Designing a nanobody against the tensin-4 PTB domain

The target is the PTB domain of human tensin-4: CHTLYLSSVSVETLTGALAVQKAISTTFERDILPTPTVVHFKVTEQGITLTDVQRKVFFRRHYPLTTLRFCGMDPEQRKWQKYCKPSWIFGFVAKSQTEPQENVCHLFAEYDMVQPASQVIGLV

The starting nanobody, numbered sequentially along its chain: QWQLVESGGGLVQAGGSLRLSCTASGFTESIDTTAWYRQTAGNEREWVAFIYDDGGIDYAKSVKGRFTISRDNAKNTVYLQMNSLKPEDTAVYYCATGVDIGDHILNRVYWGQGTPVTVSS

The predicted pose of the binder on its target:
């Protein structure tokens, strides 16, 4: 499915819904909010694959299931509302690639009613 | 310091062929994607073809069947073989590399300076 990628935030050793909550708060504390990027978000039994939909940046990311710590919605139920289309915010927490004992939360806004987070939660 | 060196552009008659090269050096992080774009005067840069580090390839519809992207990992070089060239293929062709800097979804994108291609009728 397609989602809006917002930001990636170090959450130190946090995981679970609190990590998602902190990552969203950190993102919203910034004076300039991130510009969303449309990504193809795919969940399989192998993990999460993210690819560039608009062909502007040309990336492919794969997060194996073994590196995932959590996927879920914002416990505060905040929505992304930058351009008059409020969208649910969700994130997944993965092992940091640069700091082995830390985690990074990657944040997204859903554009349609397809729920990628529910698929990842089922795999954990 | 990183470098992207493009070569192979020039003037060619319609129906002819050119091979563009893009050689990457000096990158300390993993290169995830290499792509070719082209730009004509007054227009936005248009995607042409890309290749992922795992070998996945795709092409813009307007060039599919005529252009072939390939990679020589030993030389850190990506090629664009352009066959059956048309005057509408006239543009400045840019090499772009997407680099995975870790802990971020988006690649950091680096652009070459471009190599002009002119296809005369």
């Amino acid at each position: 499915c397609h989602t809006l990628y917002l930001s990636s935030v170090s959450v130190e050793t946090l995981t679970g819904a609190l990590a998602v909550q902190k990552a969203i708060s950190t993102t919203f504390e910034r004076d300039i909010l991130p510009t969303p990027t449309v990504v193809h978000f795919k969940v399989t039994e192998q993990g999460i694959t993210l690819t560039d939909v608009q062909r502007k940046v040309f990336f492919r990311r794969h997060y194996p299931l073994t590196t995932l710590r959590f996927c879920g919605m914002d416990p505060e139920q905040r929505k992304w509302q930058k351009y008059c289309k409020p969208s649910w915010i969700f994130g997944f927490v993965a092992k940091s690639q640069t700091e082995p004992q830390e985690n990074v939360c990657h944040l997204f806004a859903e554009y349609d009613m397809v729920q990628p987070a529910s698929q990842v939660i089922g795999l954990v | 310091q990183w470098q992207l060196v493009e070569s192979g552009g020039g003037l060619v008659q319609a129906g002819g062929s050119l091979r563009l090269s893009c050689t990457a050096s000096g990158f300390t992080e993993s290169i995830d994607t290499t792509a070719w774009y082209r730009q004509t005067a007054g227009n936005e840069r248009e995607w042409v073809a890309f290749i992922y580090d795992d070998g996945g390839i795709d092409y813009a519809k307007s060039v599919k069947g005529r252009f072939t992207i390939s990679r020589d990992n030993a030389k850190n070089t990506v090629y664009l073989q352009m066959n059956s060239l048309k005057p509408e293929d006239t543009a400045v062709y840019y090499c772009a590399t997407g680099v995975d800097i870790g802990d971020h979804i988006l690649n950091r994108v680096y652009w070459g300076q471009g190599t002009p291609v002119t296809v005369s009728s």

All structures and binding effects described here are computed predictions, not laboratory measurements.

Trial 1. What does H104T+V109I do to the starting design, the first parent sequence? Binder His104 hydrogen-bonds through its backbone to target Arg61, and binder Val109 touches target Val57. Prediction: the variant is about as likely to bind, by the model, and is not kept. Thr104 bonds to target Tyr5 and Ile109 adds target Phe58, but losses nearby in the binder's CDR3 loop may offset this.

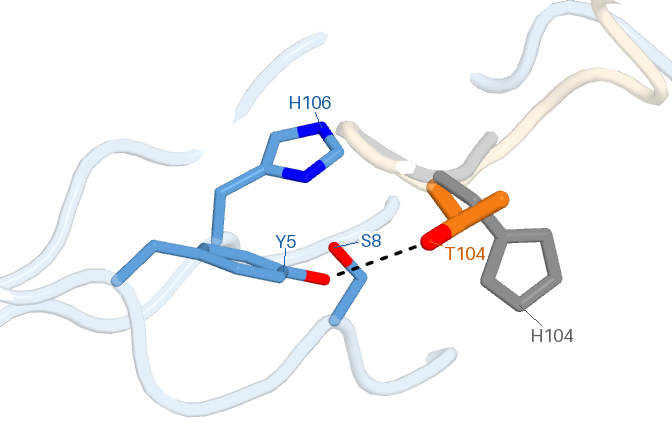
H104T beside target Tyr5, Ser8 and His106, with the old side chain gray, the new one orange and target residues blue. Only one of the repeated predictions is pictured each time, with dashes for its possible hydrogen bonds; the text follows the consensus of the predictions, so the two can differ.

Trial 2. How does F50D+V109I fare? Binder Phe50 rests against target Arg55 and Phe58, and binder Val109 against target Val57. Prediction: the design is more likely to bind, by the model, and becomes the parent sequence. Asp50 forms a salt bridge with target Arg55, and the pose shifts so that binder Thr33, Ala35, Tyr37 and Ile109 meet target Phe59. Both the charge pairing and the new packing may contribute.

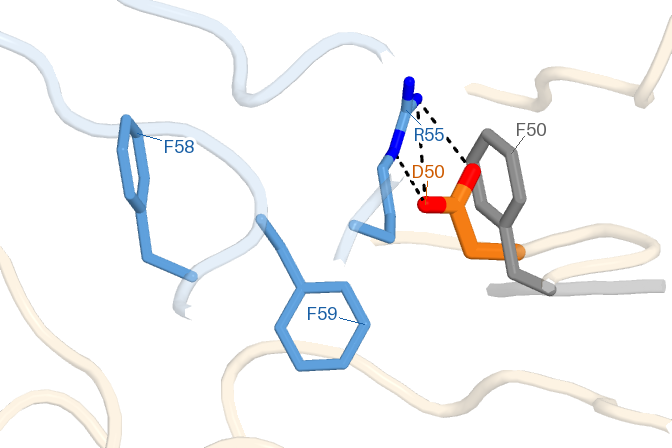
F50D with target Arg55, Phe58 and Phe59.

Trial 3. What follows from G56D+H104T? Binder Gly56 has no lasting target contact, while the backbone of His104 bonds to target Arg61. Prediction: this pair is expected to bind more tightly and is carried forward. Thr104 keeps the backbone bond, and Asp56 forms a salt bridge with target Arg60. That bridge is the likelier cause, though neither substitution is tested alone.

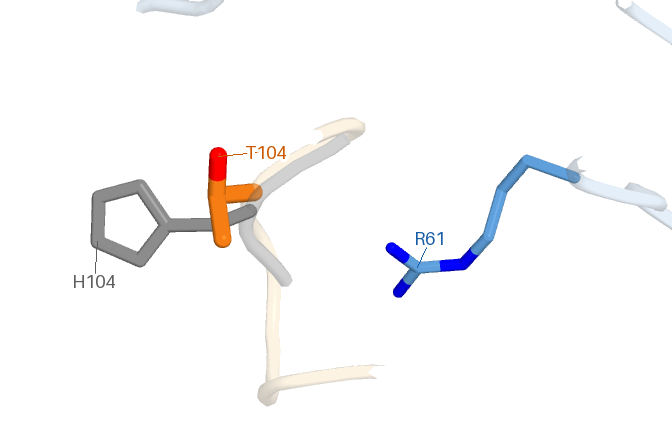
H104T with target Arg61.

Trial 4. What about D100E+I109A? Binder Asp100 pairs with target Arg61, and binder Ile109 lies against target Phe59. Prediction: binding is modelled as weaker, so the parent sequence stands. Glu100 preserves the salt bridge, but Ala109 loses steady contact with the target, which suggests that the missing hydrophobic bulk matters.

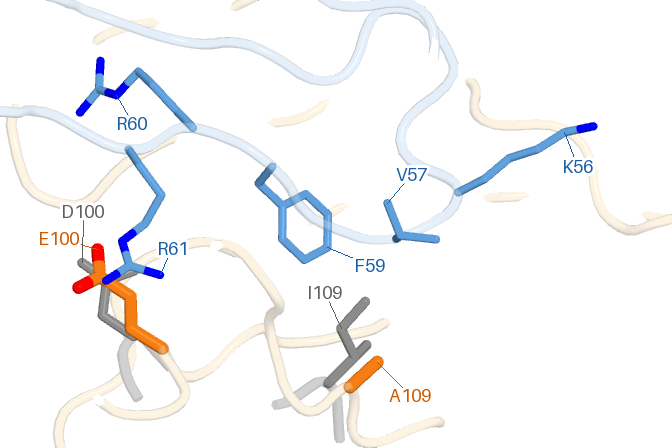
D100E+I109A with target Lys56, Val57, Phe59, Arg60 and Arg61.

Trial 5. How does Y52D+I105D compare? Binder Tyr52 hydrogen-bonds to target Arg55 and touches Phe59 and Arg60; binder Ile105 sits among target Tyr5, Leu50, Phe58 and Arg61. Prediction: the variant is far less likely to bind, by the model, and is dropped. It cannot be placed reliably on the target, so its contacts are unknown. Putting charges where large side chains were packed is plausibly costly.

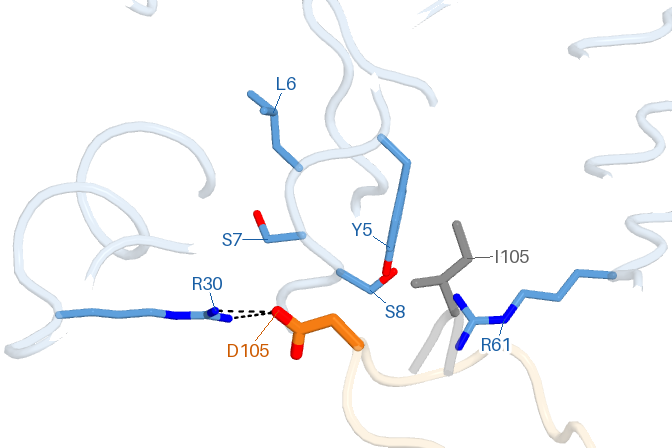
I105D, with the old binder laid onto the new pose, near target Tyr5, Leu6, Ser7, Ser8, Arg30 and Arg61.

Trial 6. What happens with A35E+Y52D? Binder Ala35 and Tyr52 both touch target Phe59, and the tyrosine also reaches target Arg55 and Arg60. Prediction: binding is far less likely, by the model, and the parent sequence stays. No dependable arrangement of the complex emerges. Acids probably make poor neighbors for the Phe59 ring, and Y52D, shared with trial 5, is a suspect without being isolated.

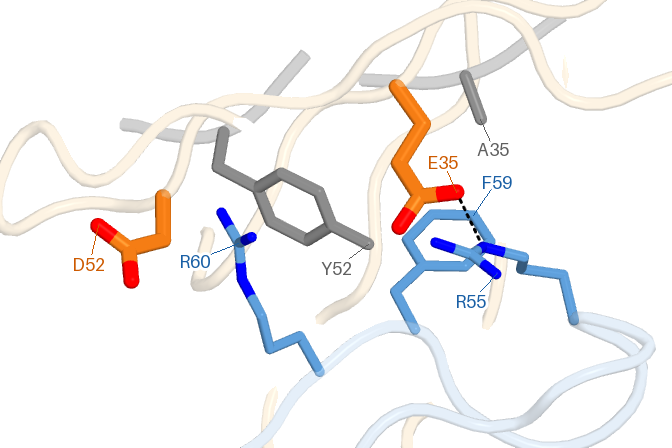
A35E+Y52D with target Arg55, Phe59 and Arg60.

Trial 7. What is the effect of D50F+I109R? Binder Asp50 pairs with target Arg55, and binder Ile109 contacts target Phe59. Prediction: the design is expected to bind more weakly and is set aside. Phe50 touches target Arg55 and Phe59, while Arg109 touches Lys56 and Phe59 and bonds to the target backbone. These contacts may not repay the lost salt bridges, from binder Asp50 to target Arg55 and from binder Glu44 to target Lys56.

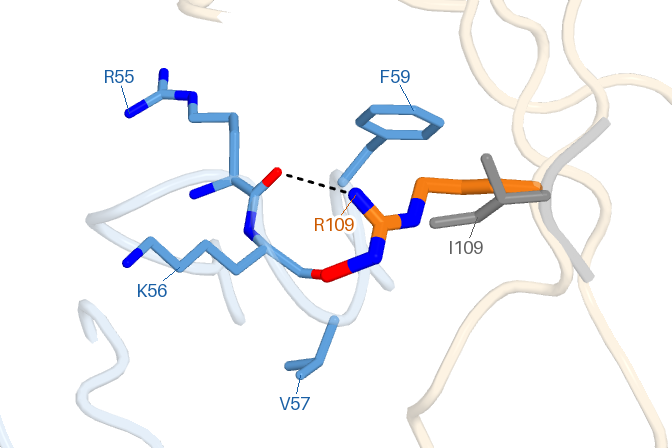
I109R with target Arg55, Lys56, Val57 and Phe59.

Trial 8. What does D103N do? Binder Asp103 hydrogen-bonds to target Ser96, Thr98 and the Gln97 backbone, and touches target Val104. Prediction: modelled binding is about the same, and the parent sequence is retained. Asn103 makes the same hydrogen bonds, so the negative charge appears dispensable beside this polar loop.

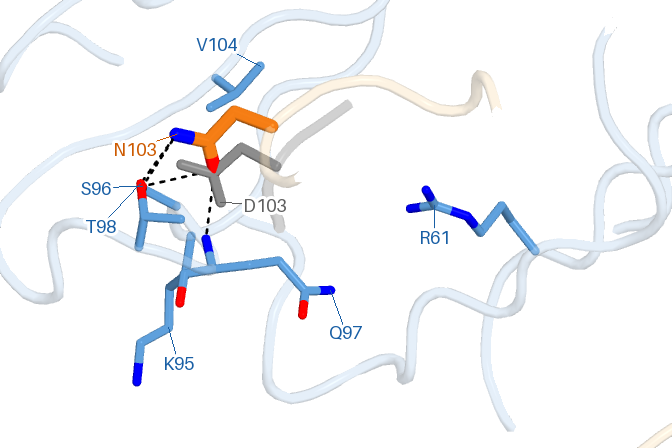
D103N with target Arg61, Lys95, Ser96, Gln97, Thr98 and Val104.

Trial 9. How does A35M fare? Binder Ala35, in CDR1, sits against target Phe59. Prediction: the variant is less likely to bind, by the model, and is not kept. Met35 still touches the ring, but binder Thr33 and Tyr52 lose it, and Tyr52 also loses its bond to target Arg55. Despite new backbone bonds in CDR3, the longer side chain seems to cost more by crowding out its neighbors.

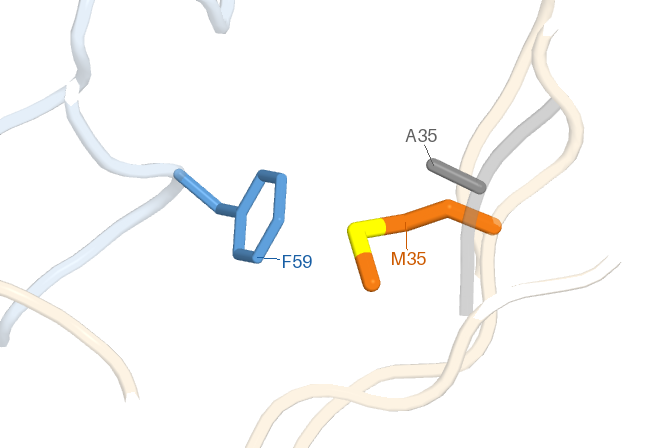
A35M with target Phe59.

Trial 10. What comes of D100P? Binder Asp100, in CDR3, lies against target Arg61 and forms a salt bridge with it. Prediction: the design is expected to bind far more tightly and becomes the parent sequence. Pro100 only grazes that arginine, which now pairs with binder Asp32. Binder Tyr52 and Asp58 gain bonds to target Arg60, while some other polar contacts disappear. Proline may stiffen the loop in a favorable shape, but the contacts alone do not explain so large a gain.

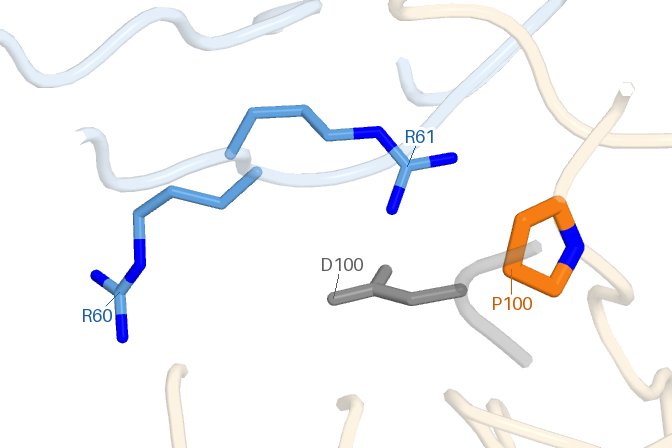
D100P with target Arg60 and Arg61.

Trial 11. What about E29F+D50F? Binder Glu29 has no stable partner on the target, and binder Asp50 pairs with target Arg55. Prediction: far weaker binding is computed, so the parent sequence stands. Phe29 finds no partner either. Phe50 touches target Arg55 and Phe58, and binder Thr33 and Ala35 leave target Phe59. As in trial 7, losing the salt bridge and disturbing the nearby packing is the likely problem.

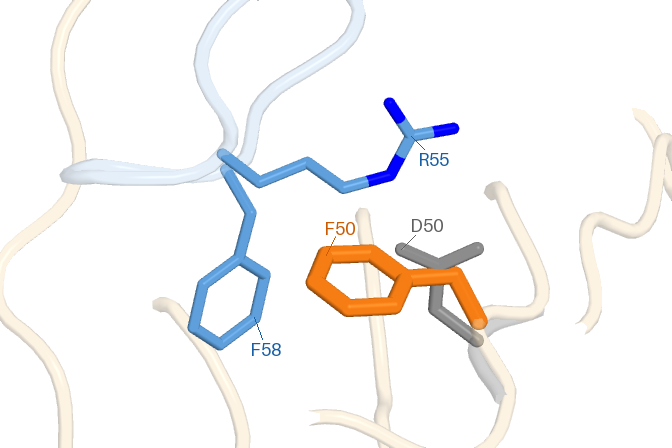
D50F, with the old binder laid onto the new pose, near target Arg55 and Phe58.

Trial 12. How does T33F+I105Y compare? Binder Thr33 touches target Phe59, and binder Ile105 nestles among target Tyr5, Leu50, Phe58 and Tyr63. Prediction: by the model, this variant is far less likely to bind, and it is dropped. Its position on the target is too uncertain to read contacts from. Either new ring may be too bulky for its site.

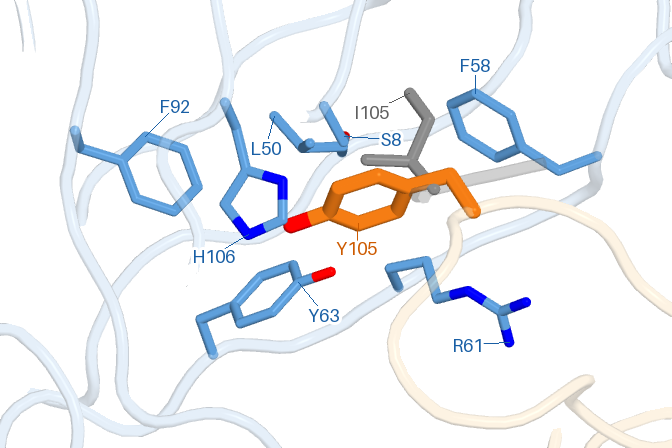
I105Y with target Ser8, Leu50, Phe58, Arg61, Tyr63, Phe92 and His106.

Trial 13. What happens with D58W+I105M? Binder Asp58 bridges target Arg55 and Arg60, while binder Ile105 occupies the hydrophobic patch around target Leu50. Prediction: the pair is expected to bind far more weakly and is not kept. Met105 retains the patch and touches more of the target, whereas Trp58 merely leans on target Arg55. The lost salt bridges, including those of binder Asp32 and Glu44, seem the likelier cause.

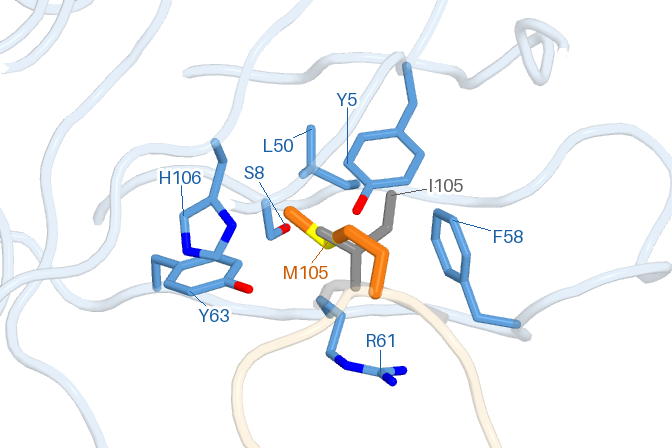
I105M with target Tyr5, Ser8, Leu50, Phe58, Arg61, Tyr63 and His106.

Trial 14. What does D50Y+D103W do? Binder Asp50 pairs with target Arg55, and binder Asp103 hydrogen-bonds to the target loop from Ser96 to Thr98. Prediction: binding is far less likely, by the model, and the parent sequence stays. Tyr50 hardly reaches the target. Trp103 lies against target Ser10, Ser96, Glu99 and Val104 and makes a backbone bond to Ser8, but gives up the bonds to the loop. Aromatic bulk apparently cannot replace the lost polar pairings.

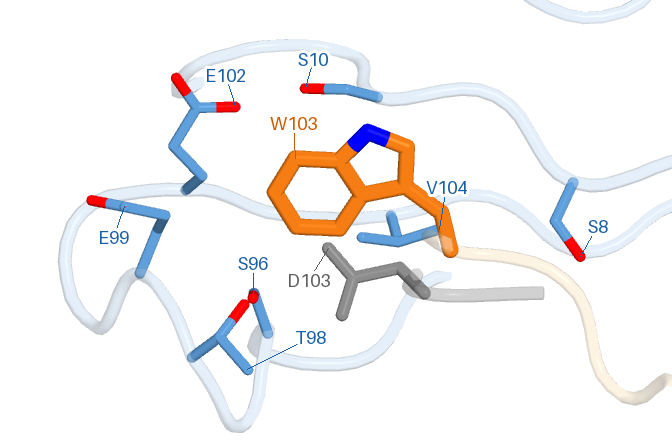
D103W with target Ser8, Ser10, Ser96, Thr98, Glu99, Glu102 and Val104.

Trial 15. What follows from L106G+N107G? Binder Leu106 touches target Tyr5 and Val57; binder Asn107 touches target Phe58 and Phe59 and hydrogen-bonds to Arg61. Prediction: the design is computed to bind far more weakly and is set aside. The glycines keep backbone bonds to target Arg61 and Val57, but the side-chain contacts vanish. Lost packing and a floppier loop probably both contribute.

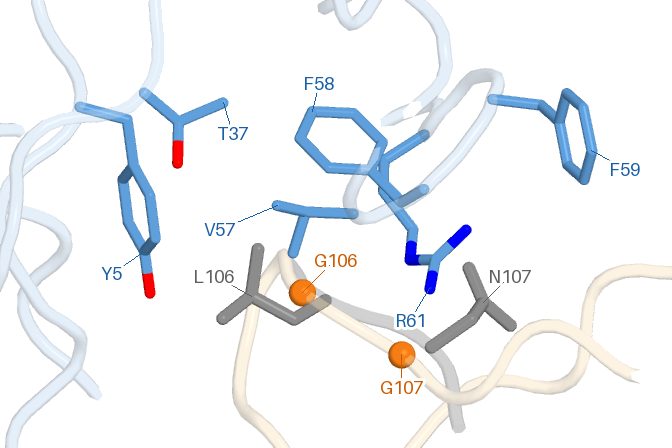
L106G+N107G with target Tyr5, Thr37, Val57, Phe58, Phe59 and Arg61.

Trial 16. How does D56Q+L106Q fare? Binder Asp56 pairs with target Arg60, and binder Leu106 rests on target Tyr5 and Val57. Prediction: modelled binding is far weaker, so neither substitution is kept. Gln56 offers target Arg60 a hydrogen bond in place of a salt bridge, and Gln106 loses target Tyr5 and the backbone bond to Arg61. A neutral amide may be a poor stand-in for the charge, the hydrophobic side chain or both.

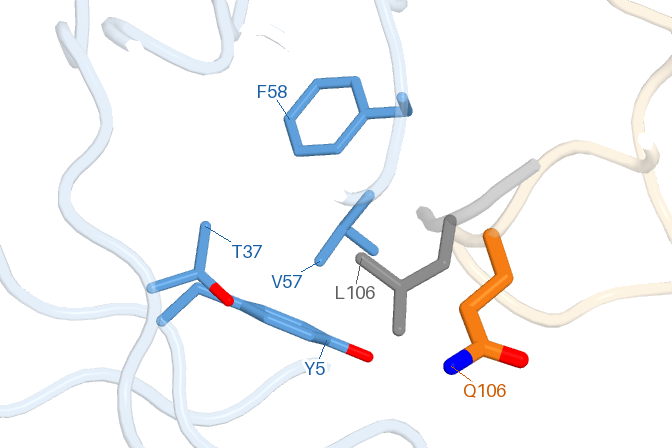
L106Q with target Tyr5, Thr37, Val57 and Phe58.

Trial 17. What is the effect of D58E+D103N? Binder Asp58 bridges target Arg55 and Arg60, and binder Asp103 bonds to target Ser96, Gln97 and Thr98. Prediction: the variant is about as likely to bind, by the model, and the parent sequence stands. Glu58 keeps the salt bridges, suggesting that charge matters more than length there. Asn103 now touches only target Val104, so the bonds to the loop may add little.

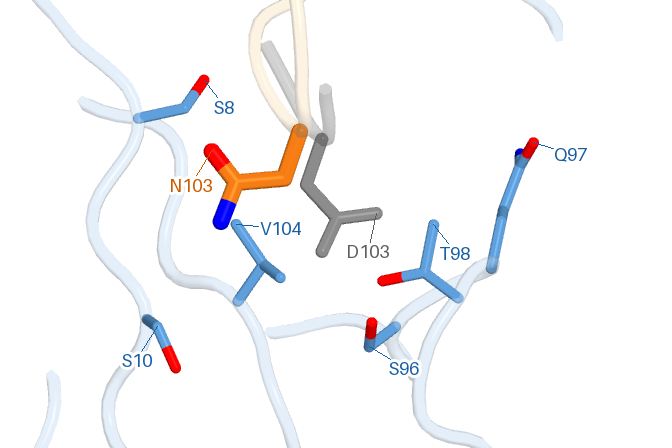
D103N with target Ser8, Ser10, Ser96, Gln97, Thr98 and Val104.

The best design overall comes from trial 10, carries F50D+G56D+D100P+H104T+V109I and is predicted to bind far more tightly than the start: QWQLVESGGGLVQAGGSLRLSCTASGFTESIDTTAWYRQTAGNEREWVADIYDDGDIDYAKSVKGRFTISRDNAKNTVYLQMNSLKPEDTAVYYCATGVPIGDTILNRIYWGQGTPVTVSS

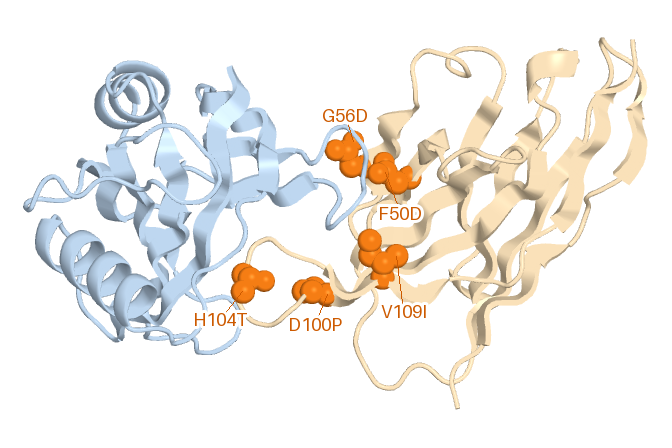
The final complex, with the target pale blue, the binder pale orange and side chains that differ from the start as orange spheres.

The predictions favor a binder that matches both the charged and the hydrophobic parts of the target stretch from Arg55 to Arg61. Acids at binder positions 50, 56 and 58 in CDR2 meet target Arg55 and Arg60, supported by binder Asp32 at target Arg61 and binder Glu44 at target Lys56. Around target Phe59, the favored binder residues are a small Ala35 alongside Thr33, Tyr52 and a hydrophobic Ile109.

In CDR3, the model favors proline at 100, the only substitution to give a gain on its own. Aliphatic side chains at binder positions 105 and 106 cover the patch around target Tyr5, binder Asn107 lies against target Phe58 and Phe59, and binder position 103 accepts Asp or Asn. The predictions argue against removing the CDR2 acids, enlarging position 35, putting charges or extra rings into the packed sites, and stripping the side chains from 106 and 107. Most of these warnings come from paired substitutions, so each position's share remains an inference.